# Reading the interface between a minibinder and a Pseudomonas acetyltransferase

The starting design is an 82-residue minibinder with four helices and a short strand, which pairs with the edge of a β-sheet in its target, a GNAT family acetyltransferase from Pseudomonas. All structures and binding effects described here come from computation, and none has been measured.

Target sequence: MLPAVRRLGLAGRLYRSLEALARADGVEVMYLHTHPFLPGAIDFWQRQGFEVVDVEADPIWQTIHMHQLL

Starting design: SEEARRRLRKSLARAFRALKGAELSFYPEIEDDRRFRRIYDEVSDSDRARRVEFISRFPPSREKARRLLREAAERLAEELLS

Here is the predicted structure of the unmutated complex.
């Protein structure tokens, strides 16, 4: 069993709890920033239902914008 | 056991920091803008430059996202550690 997968499992549970609260509060769009140099981050958010909407051309940070429509 | 509880608290704190670090934000409640979702959907169907420009001009609220993340973490901690 992979320890990193176990830790990401709690993050997934936390996100789904957050999502439920957001839906109950009338939130329509969840939005976030991440970076390609953060291993596993894009995959994690895609598993939660987020999709990439743009990548900034900044050569240092290459900030990735993701959203999920509720 | 106390050791298992301590490990779980540390894991939950780590998950909280990871989600906080993603700079989650929400578009605010739409009480005064009942057409926000339609407008956002229209912009989302446009090219990338227009989508990014829209979000830069109307950034979503980080305050509500932080508040709800904290509440979610408290509820999950209560569920797992009680």
């Amino acid at each position: 069993m992979l320890p990193a997968v176990r830790r990401l499992g709690l993050a997934g549970r936390l996100y789904r709890s957050l999502e439920a609260l957001a839906r109950a509060d009338g939130v329509e769009v969840m939005y976030l920033h991440t970076h390609p140099f953060l291993p596993g981050a894009i995959d994690f958010w895609q598993r939660q239902g987020f999709e990439v909407v743009d990548v900034e051309a900044d050569p240092i940070w290459q900030t990735i914008h993701m959203h999920q429509l509720l | 056991s106390e050791e298992a509880r301590r490990r779980l608290r540390k894991s939950l704190a780590r998950a909280f920091r990871a989600l906080k670090g993603a700079e989650l934000s929400f578009y605010p409640e739409i009480e005064d803008d009942r057409r926000f979702r339609r407008i956002y959907d229209e912009v989302s169907d446009s090219d990338r430059a227009r989508r990014v420009e829209f979000i830069s001009r109307f950034p979503p609220s980080r305050e509500k996202a932080r508040r709800l993340l904290r509440e979610a973490a408290e509820r999950l901690a209560e569920e797992l550690l009680s």

The binder's strand, Ser25 to Tyr27, makes backbone hydrogen bonds with target Val29 and Tyr31. On one side, binder helices 1 and 4 lie against the target helix running through Leu10, Leu14 and Leu18. On the other, helices 2 and 3 cover the sheet around target Tyr31, His67 and Leu69.

Every substitution is in the binder, and each trial is compared with the parent sequence, the best design up to that point.

## Trial 1: Ala72 to Val

Changing Ala72 to Val makes predicted binding much weaker. This helix 4 alanine rests against target Ser17 and Leu18, and valine keeps those contacts while also reaching target Leu14. The helices probably sit too close for a β-branched side chain, which is also less comfortable in a helix.

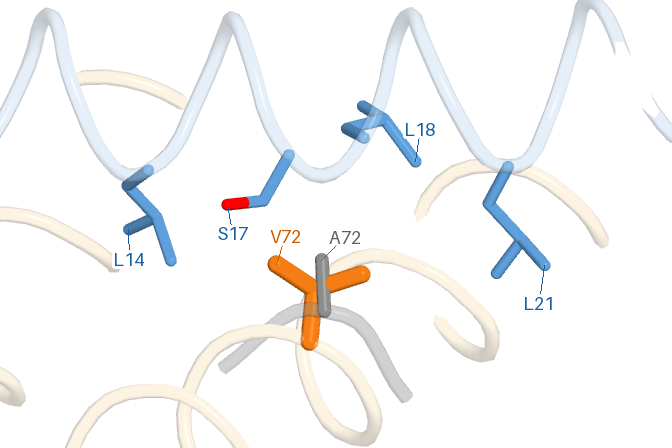
Ala72 to Val, with the old side chain in gray, the new one in orange, and target Leu14, Ser17, Leu18 and Leu21 in blue. Dashes in these pictures mark polar contacts in a single prediction; only those that persist from model to model count as bonds in the text.

## Trial 2: Leu19 to Met and Ala22 to Ile

Leu19 to Met with Ala22 to Ile, both in helix 1, gives a poorer predicted binder. Leucine fills a hydrophobic pocket formed by target Ala11, Leu14, Tyr15, Phe44 and Trp45, of which methionine retains only Ala11. Position 22 loses its backbone hydrogen bond to target His33, and the binder shifts. Either substitution could be responsible.

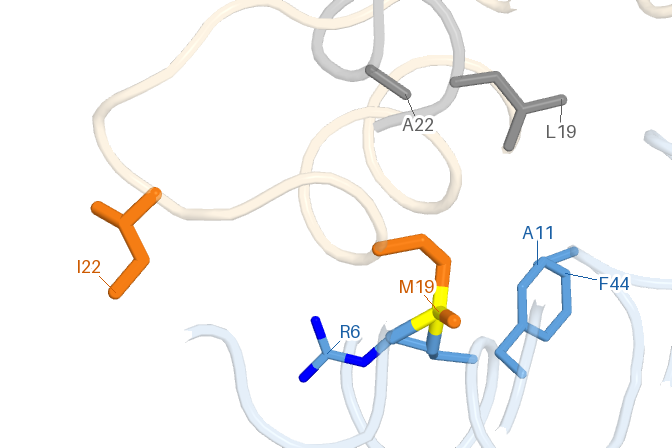
Leu19 to Met and Ala22 to Ile near target Arg6, Ala11 and Phe44, with the parent superimposed on the new pose.

## Trial 3: Glu23 to Thr

With Glu23 changed to Thr, computed binding is essentially unchanged, and the parent sequence stays. The loop glutamate hydrogen-bonds to target His33, whereas threonine only grazes it, so that bond seems to contribute little.

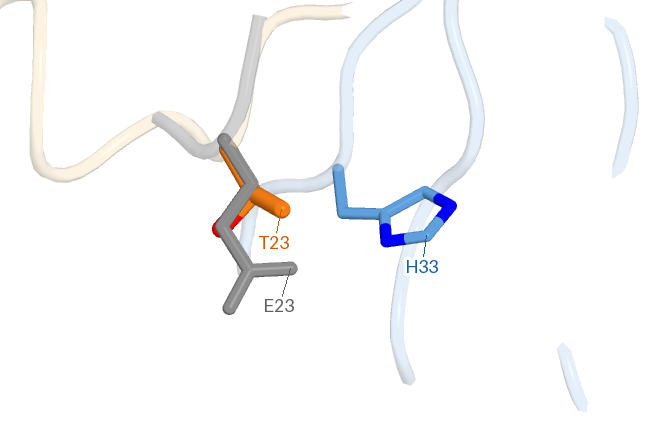
Glu23 to Thr beside target His33.

## Trial 4: Ala15 to Glu and Glu29 to Asp

When Ala15 becomes Glu and Glu29 becomes Asp, computed binding goes down. In helix 1, position 15 gives up target Leu10 and Ala11, and binder Leu19 loses much of its pocket. In the loop after the strand, Asp29 brings negative charge close to target Glu28. A carboxylate facing a nonpolar patch and repulsion between acids are both plausible costs.

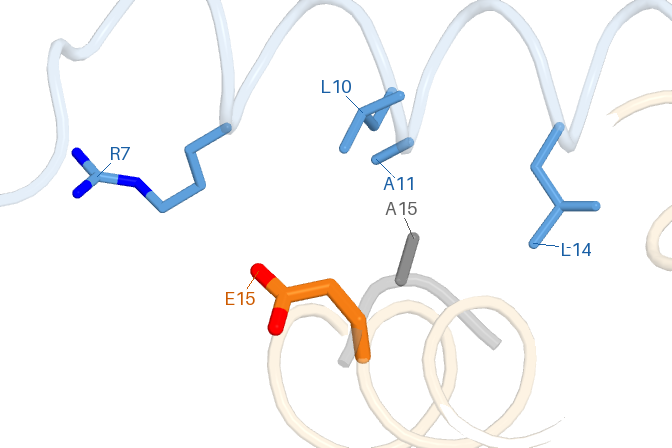
Ala15 to Glu with target Arg7, Leu10, Ala11 and Leu14.

## Trial 5: Arg14 to Lys and Ile55 to Tyr

Arg14 to Lys with Ile55 to Tyr leaves predicted binding about level, so neither is kept. Lysine avoids the arginine's close approach to the like-charged target Arg7, and tyrosine in helix 3 leans on target Tyr31 as isoleucine does. Binder Arg48 gains a salt bridge to target Glu56 while binder Arg51 loses its hydrogen bond to target Val53, so small effects may cancel.

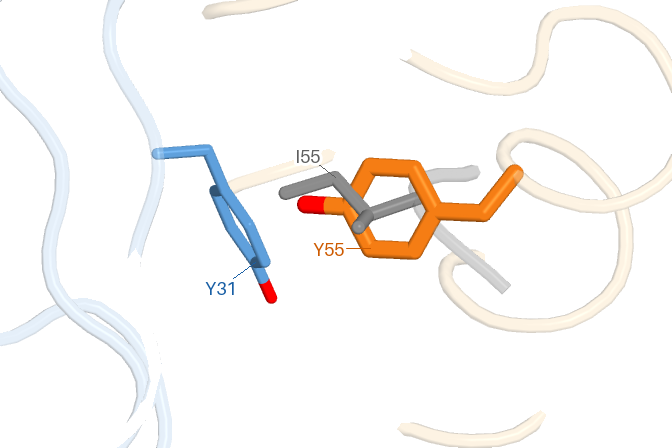
Ile55 to Tyr beside target Tyr31.

## Trial 6: Ser11 to Leu and Leu80 to Gln

Pairing Ser11 to Leu with Leu80 to Gln weakens predicted binding. The original residues, in helices 1 and 4, both brush target Leu10, and neither replacement does. Binder Ala15 also loses that leucine, and binder Leu19 loses target Ala11 and Leu14, suggesting that changes at the rim can unseat helix 1.

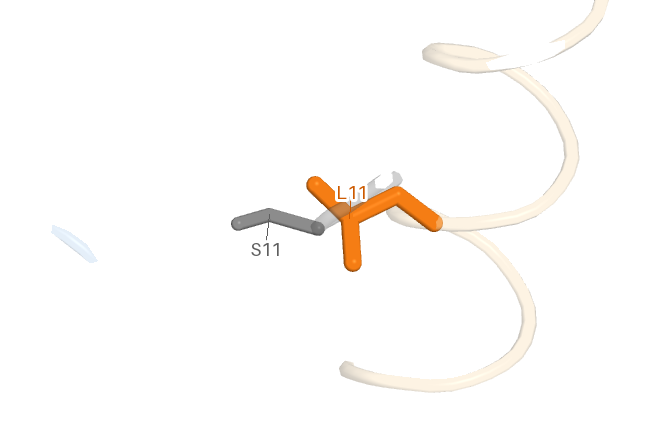
Ser11 to Leu, with the parent superimposed on the new pose and no target residue near enough to show.

## Trial 7: Glu29 to Gln

Changing Glu29 to Gln gives a better predicted binder, which becomes the parent sequence. The glutamate has no lasting partner, whereas glutamine lies against target Glu28 and makes a backbone hydrogen bond with target Gly26. Removing a negative charge probably lets this loop settle nearer an acidic part of the target.

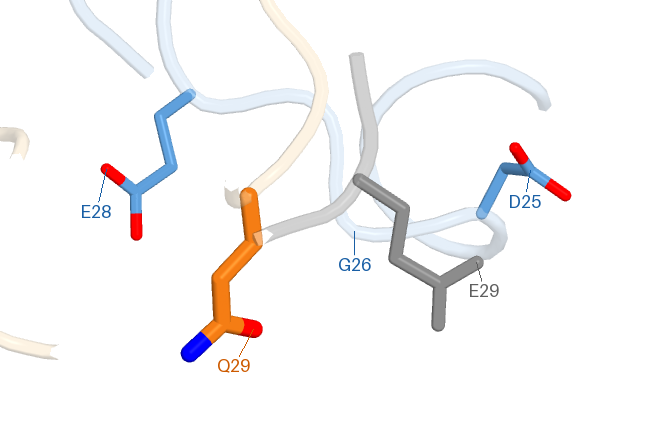
Glu29 to Gln with target Asp25, Gly26 and Glu28.

## Trial 8: Leu19 to Trp

With Leu19 changed to Trp, computed binding goes down sharply. Tryptophan fails to occupy the leucine's pocket, presumably because the indole is too large. Binder Phe16 takes over target Ala11, Leu14 and Tyr15, but the backbone bond from binder Ala22 to target His33 is lost.

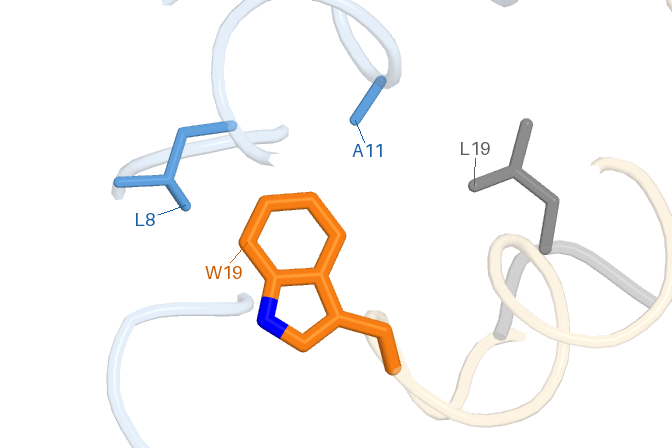
Leu19 to Trp near target Leu8 and Ala11, with the parent overlaid on the new pose.

## Trial 9: Arg37 to Lys and Ala72 to Phe

Arg37 to Lys with Ala72 to Phe produces a far poorer predicted binder. In the parent, Arg37 of helix 2 holds target Leu69 and Leu70, and Ala72 meets target Ser17 and Leu18. The variant cannot be placed reliably, so its contacts offer no explanation. Crowding at position 72 would fit the valine result, though this trial does not isolate it.

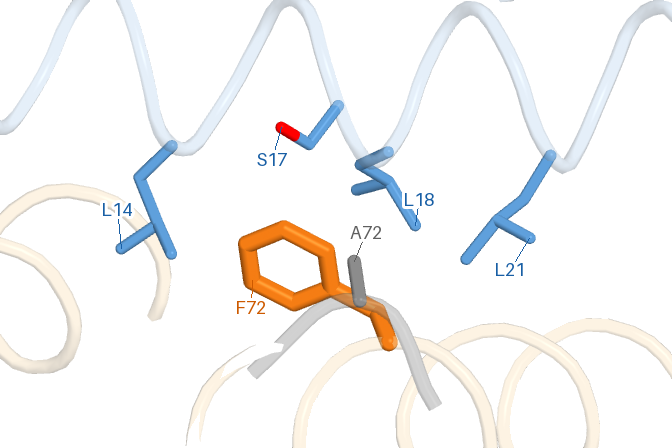
Ala72 to Phe with target Leu14, Ser17, Leu18 and Leu21.

## Trial 10: Leu24 to Gly and Phe26 to Tyr

After Leu24 to Gly and Phe26 to Tyr, predicted binding is much weaker. Glycine gives up the leucine's contact with target Leu32. Phenylalanine nestles among target Leu18, Ala22, Val27 and Met30, but tyrosine ends up at target Thr34 as the binder moves. A hydroxyl may be unwelcome in that nonpolar pocket, and glycine may loosen the loop leading into the strand.

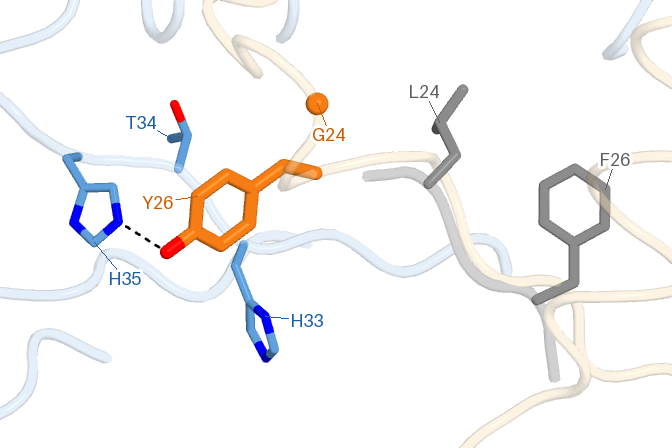
Leu24 to Gly and Phe26 to Tyr near target His33, Thr34 and His35, with the parent overlaid on the new pose.

## Trial 11: Phe16 to Glu and Tyr27 to Ser

Phe16 to Glu together with Tyr27 to Ser lowers computed binding. Position 16 only skims target Leu14 either way, and serine keeps the strand paired with target Val29, but binder Gln29 loses target Gly26 and Glu28. The cost could come from new charge beside a hydrophobic surface or from removing the strand's tyrosine ring.

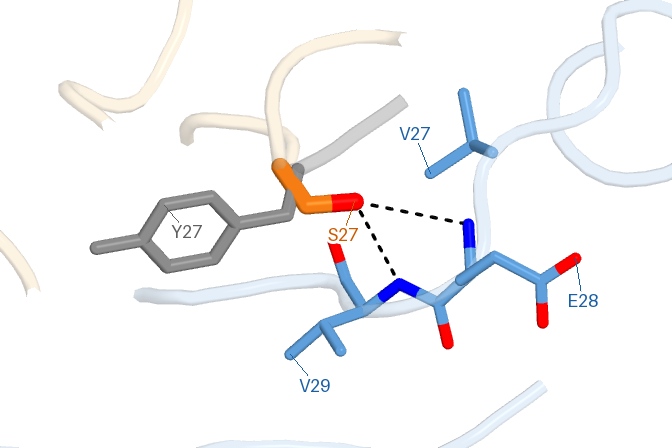
Tyr27 to Ser alongside target Val27, Glu28 and Val29.

## Trial 12: Ala22 to Glu

Ala22 to Glu makes a much poorer predicted binder. The backbone bond to target His33 and the contact with target Trp45 survive, while contact with target Leu32 gives way to a hydrogen bond with target Thr34. That bond probably cannot repay the cost of putting a larger, charged group in a snug hydrophobic site.

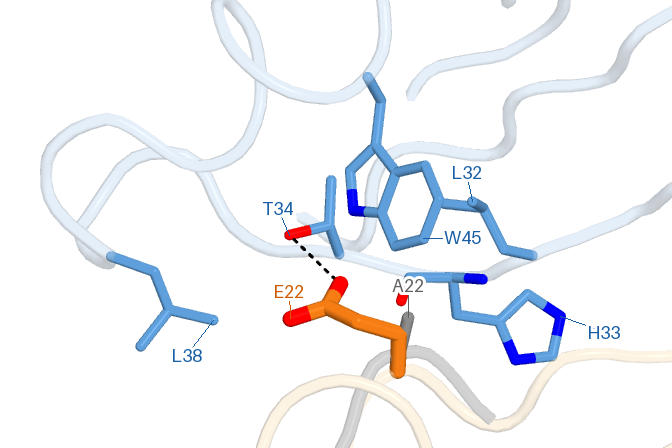
Ala22 to Glu among target Leu32, His33, Thr34, Leu38 and Trp45.

## Trial 13: Arg48 to Lys

On changing Arg48 to Lys in helix 3, predicted binding is weaker. Lysine preserves the salt bridge to target Asp54 and adds a hydrogen bond to the backbone of target Val55, so the local contacts do not explain the result. Farther away, binder Phe26 loses touch with target Leu18.

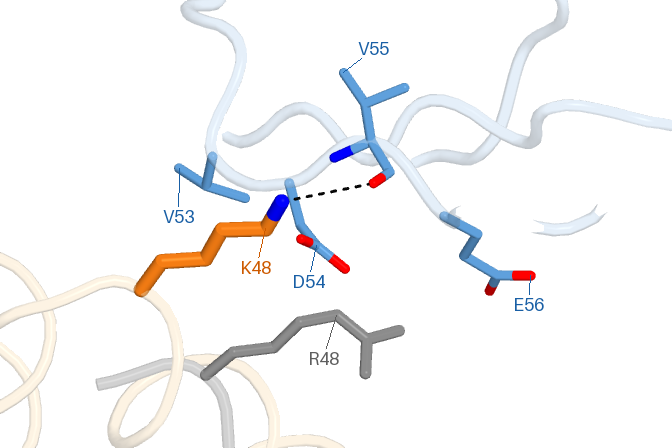
Arg48 to Lys with target Val53, Asp54, Val55 and Glu56.

## Trial 14: Arg14 to His and Arg37 to Lys

Arg14 to His plus Arg37 to Lys sends computed binding down. Histidine loses only a glancing contact with target Arg7. Lysine retains the arginine's contacts with target Leu69 and Leu70 and adds a hydrogen bond with target Glu28. Nothing here clearly accounts for the decline.

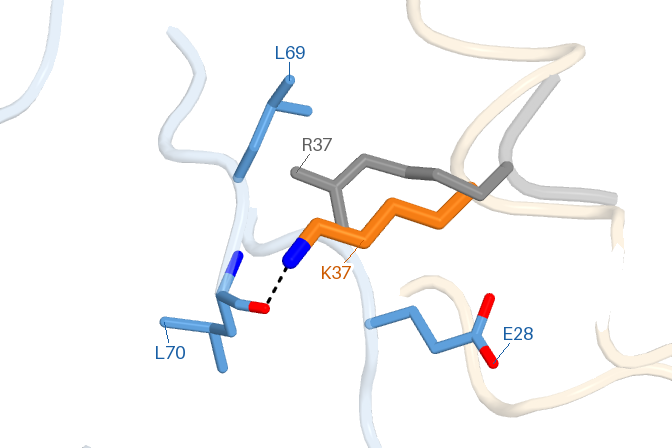
Arg37 to Lys with target Glu28, Leu69 and Leu70.

## Trial 15: Leu19 to Ala and Ala22 to Ile

With Leu19 to Ala and Ala22 to Ile, predicted binding is far weaker. Alanine loses the leucine's whole pocket, and binder Phe16 again moves in. Isoleucine loses target Leu32 and Trp45 along with the backbone bond to target His33. The drop is larger than with methionine beside the same isoleucine, which suggests that size matters at position 19, although the parents differ.

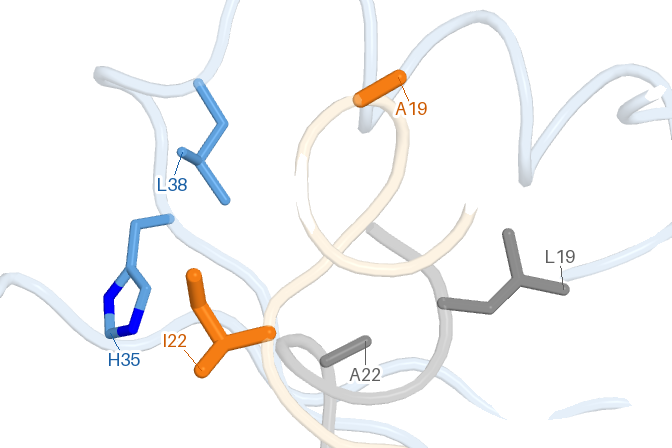
Leu19 to Ala and Ala22 to Ile near target His35 and Leu38, with the parent superimposed on the new pose.

## Trial 16: Arg7 to Glu and Gln29 to Ser

Arg7 to Glu with Gln29 to Ser makes predicted binding stronger, and both pass into the parent sequence. Position 7 in helix 1 has no persistent target contact before or after. Serine gives up the glutamine's contacts, but binder Pro28 now rests on target Val27 and Glu28, and binder Phe36 on target Val29. A small neutral residue may seat the loop better, or Glu7 may help through long-range electrostatics; the trial cannot separate them.

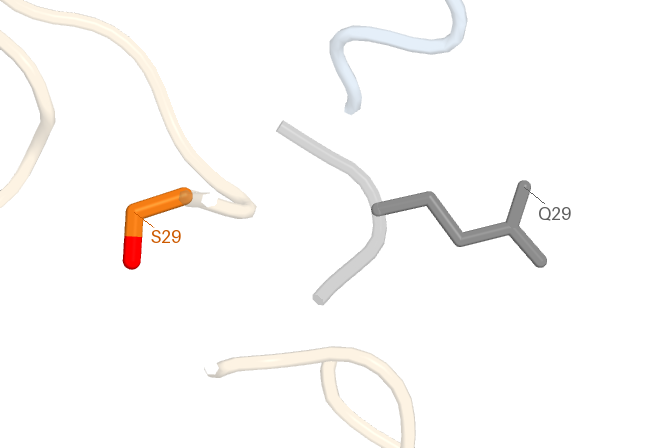
Gln29 to Ser, with the parent overlaid on the new pose and no target residue near enough to show.

## Trial 17: Asp33 to Tyr and Arg75 to Asn

Asp33 to Tyr with Arg75 to Asn yields a poorer predicted binder. Unlike the loop aspartate, tyrosine reaches target Val29, Tyr31, His67 and Leu69, while position 75 in helix 4 still just grazes target Leu21. However, binder Leu24, Phe26 and Pro28 lose target Phe50, Leu18 and Val27 respectively. The new contacts may come at the expense of more useful ones.

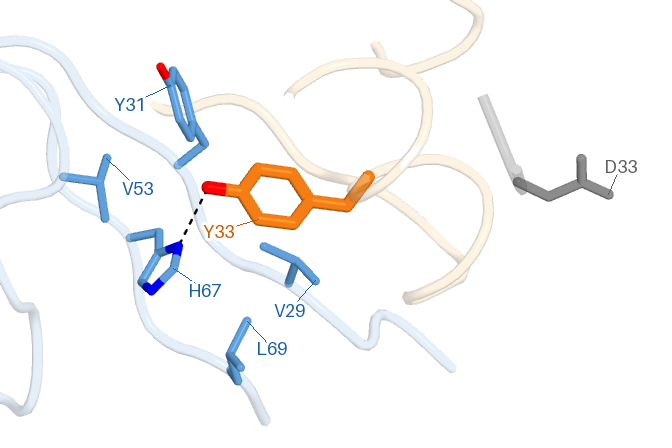
Asp33 to Tyr with target Val29, Tyr31, Val53, His67 and Leu69, and the parent superimposed on the new pose.

## The design with Arg7 to Glu and Glu29 to Ser

The best design comes from trial 16. It differs from the start only by Arg7 to Glu and Glu29 to Ser, the latter by way of glutamine, yet its predicted binding is far stronger and its interface is modelled with confidence.

Final design: SEEARRELRKSLARAFRALKGAELSFYPSIEDDRRFRRIYDEVSDSDRARRVEFISRFPPSREKARRLLREAAERLAEELLS

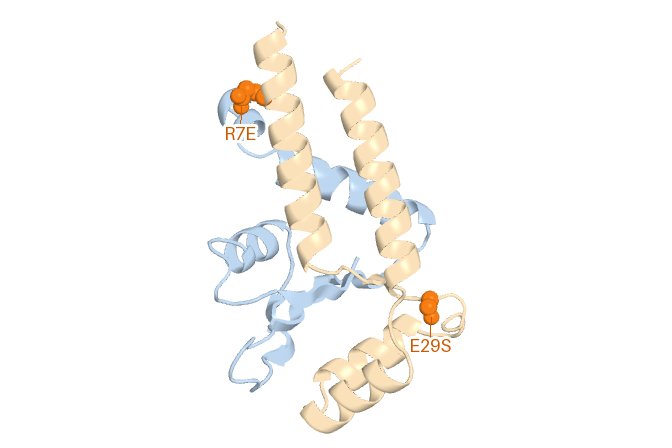
The whole complex, with the target in pale blue, the binder in pale orange, and the substituted side chains Glu7 and Ser29 as orange spheres.

## What this target wants from a binder

The predictions favor a strand paired with target Glu28 to Tyr31, supported by closely fitted hydrophobic side chains. Binder Leu19 fills the pocket by target Phe44 and Trp45, binder Leu24 covers target Leu32 and Phe50, and binder Phe26 sits by target Leu18 and Met30. Alanine is favored at binder positions 22 and 72, where space appears tight, and probably at 15.

Around this core, the models retain binder Arg37 and Tyr40 near the target's C-terminus, and salt bridges from binder Arg48, Lys64 and Glu79 to target Asp54, Asp25 and Arg13 respectively. Of these, only position 48 is tested alone, and there arginine is preferred to lysine. Binder position 29, near target Glu28, does best with a neutral polar residue.

The predictions argue against resizing binder Leu19, enlarging the close-fitting alanines, and placing carboxylates against hydrophobic or acidic patches. They favor keeping helix 1 and the strand seated over adding contacts that disturb them.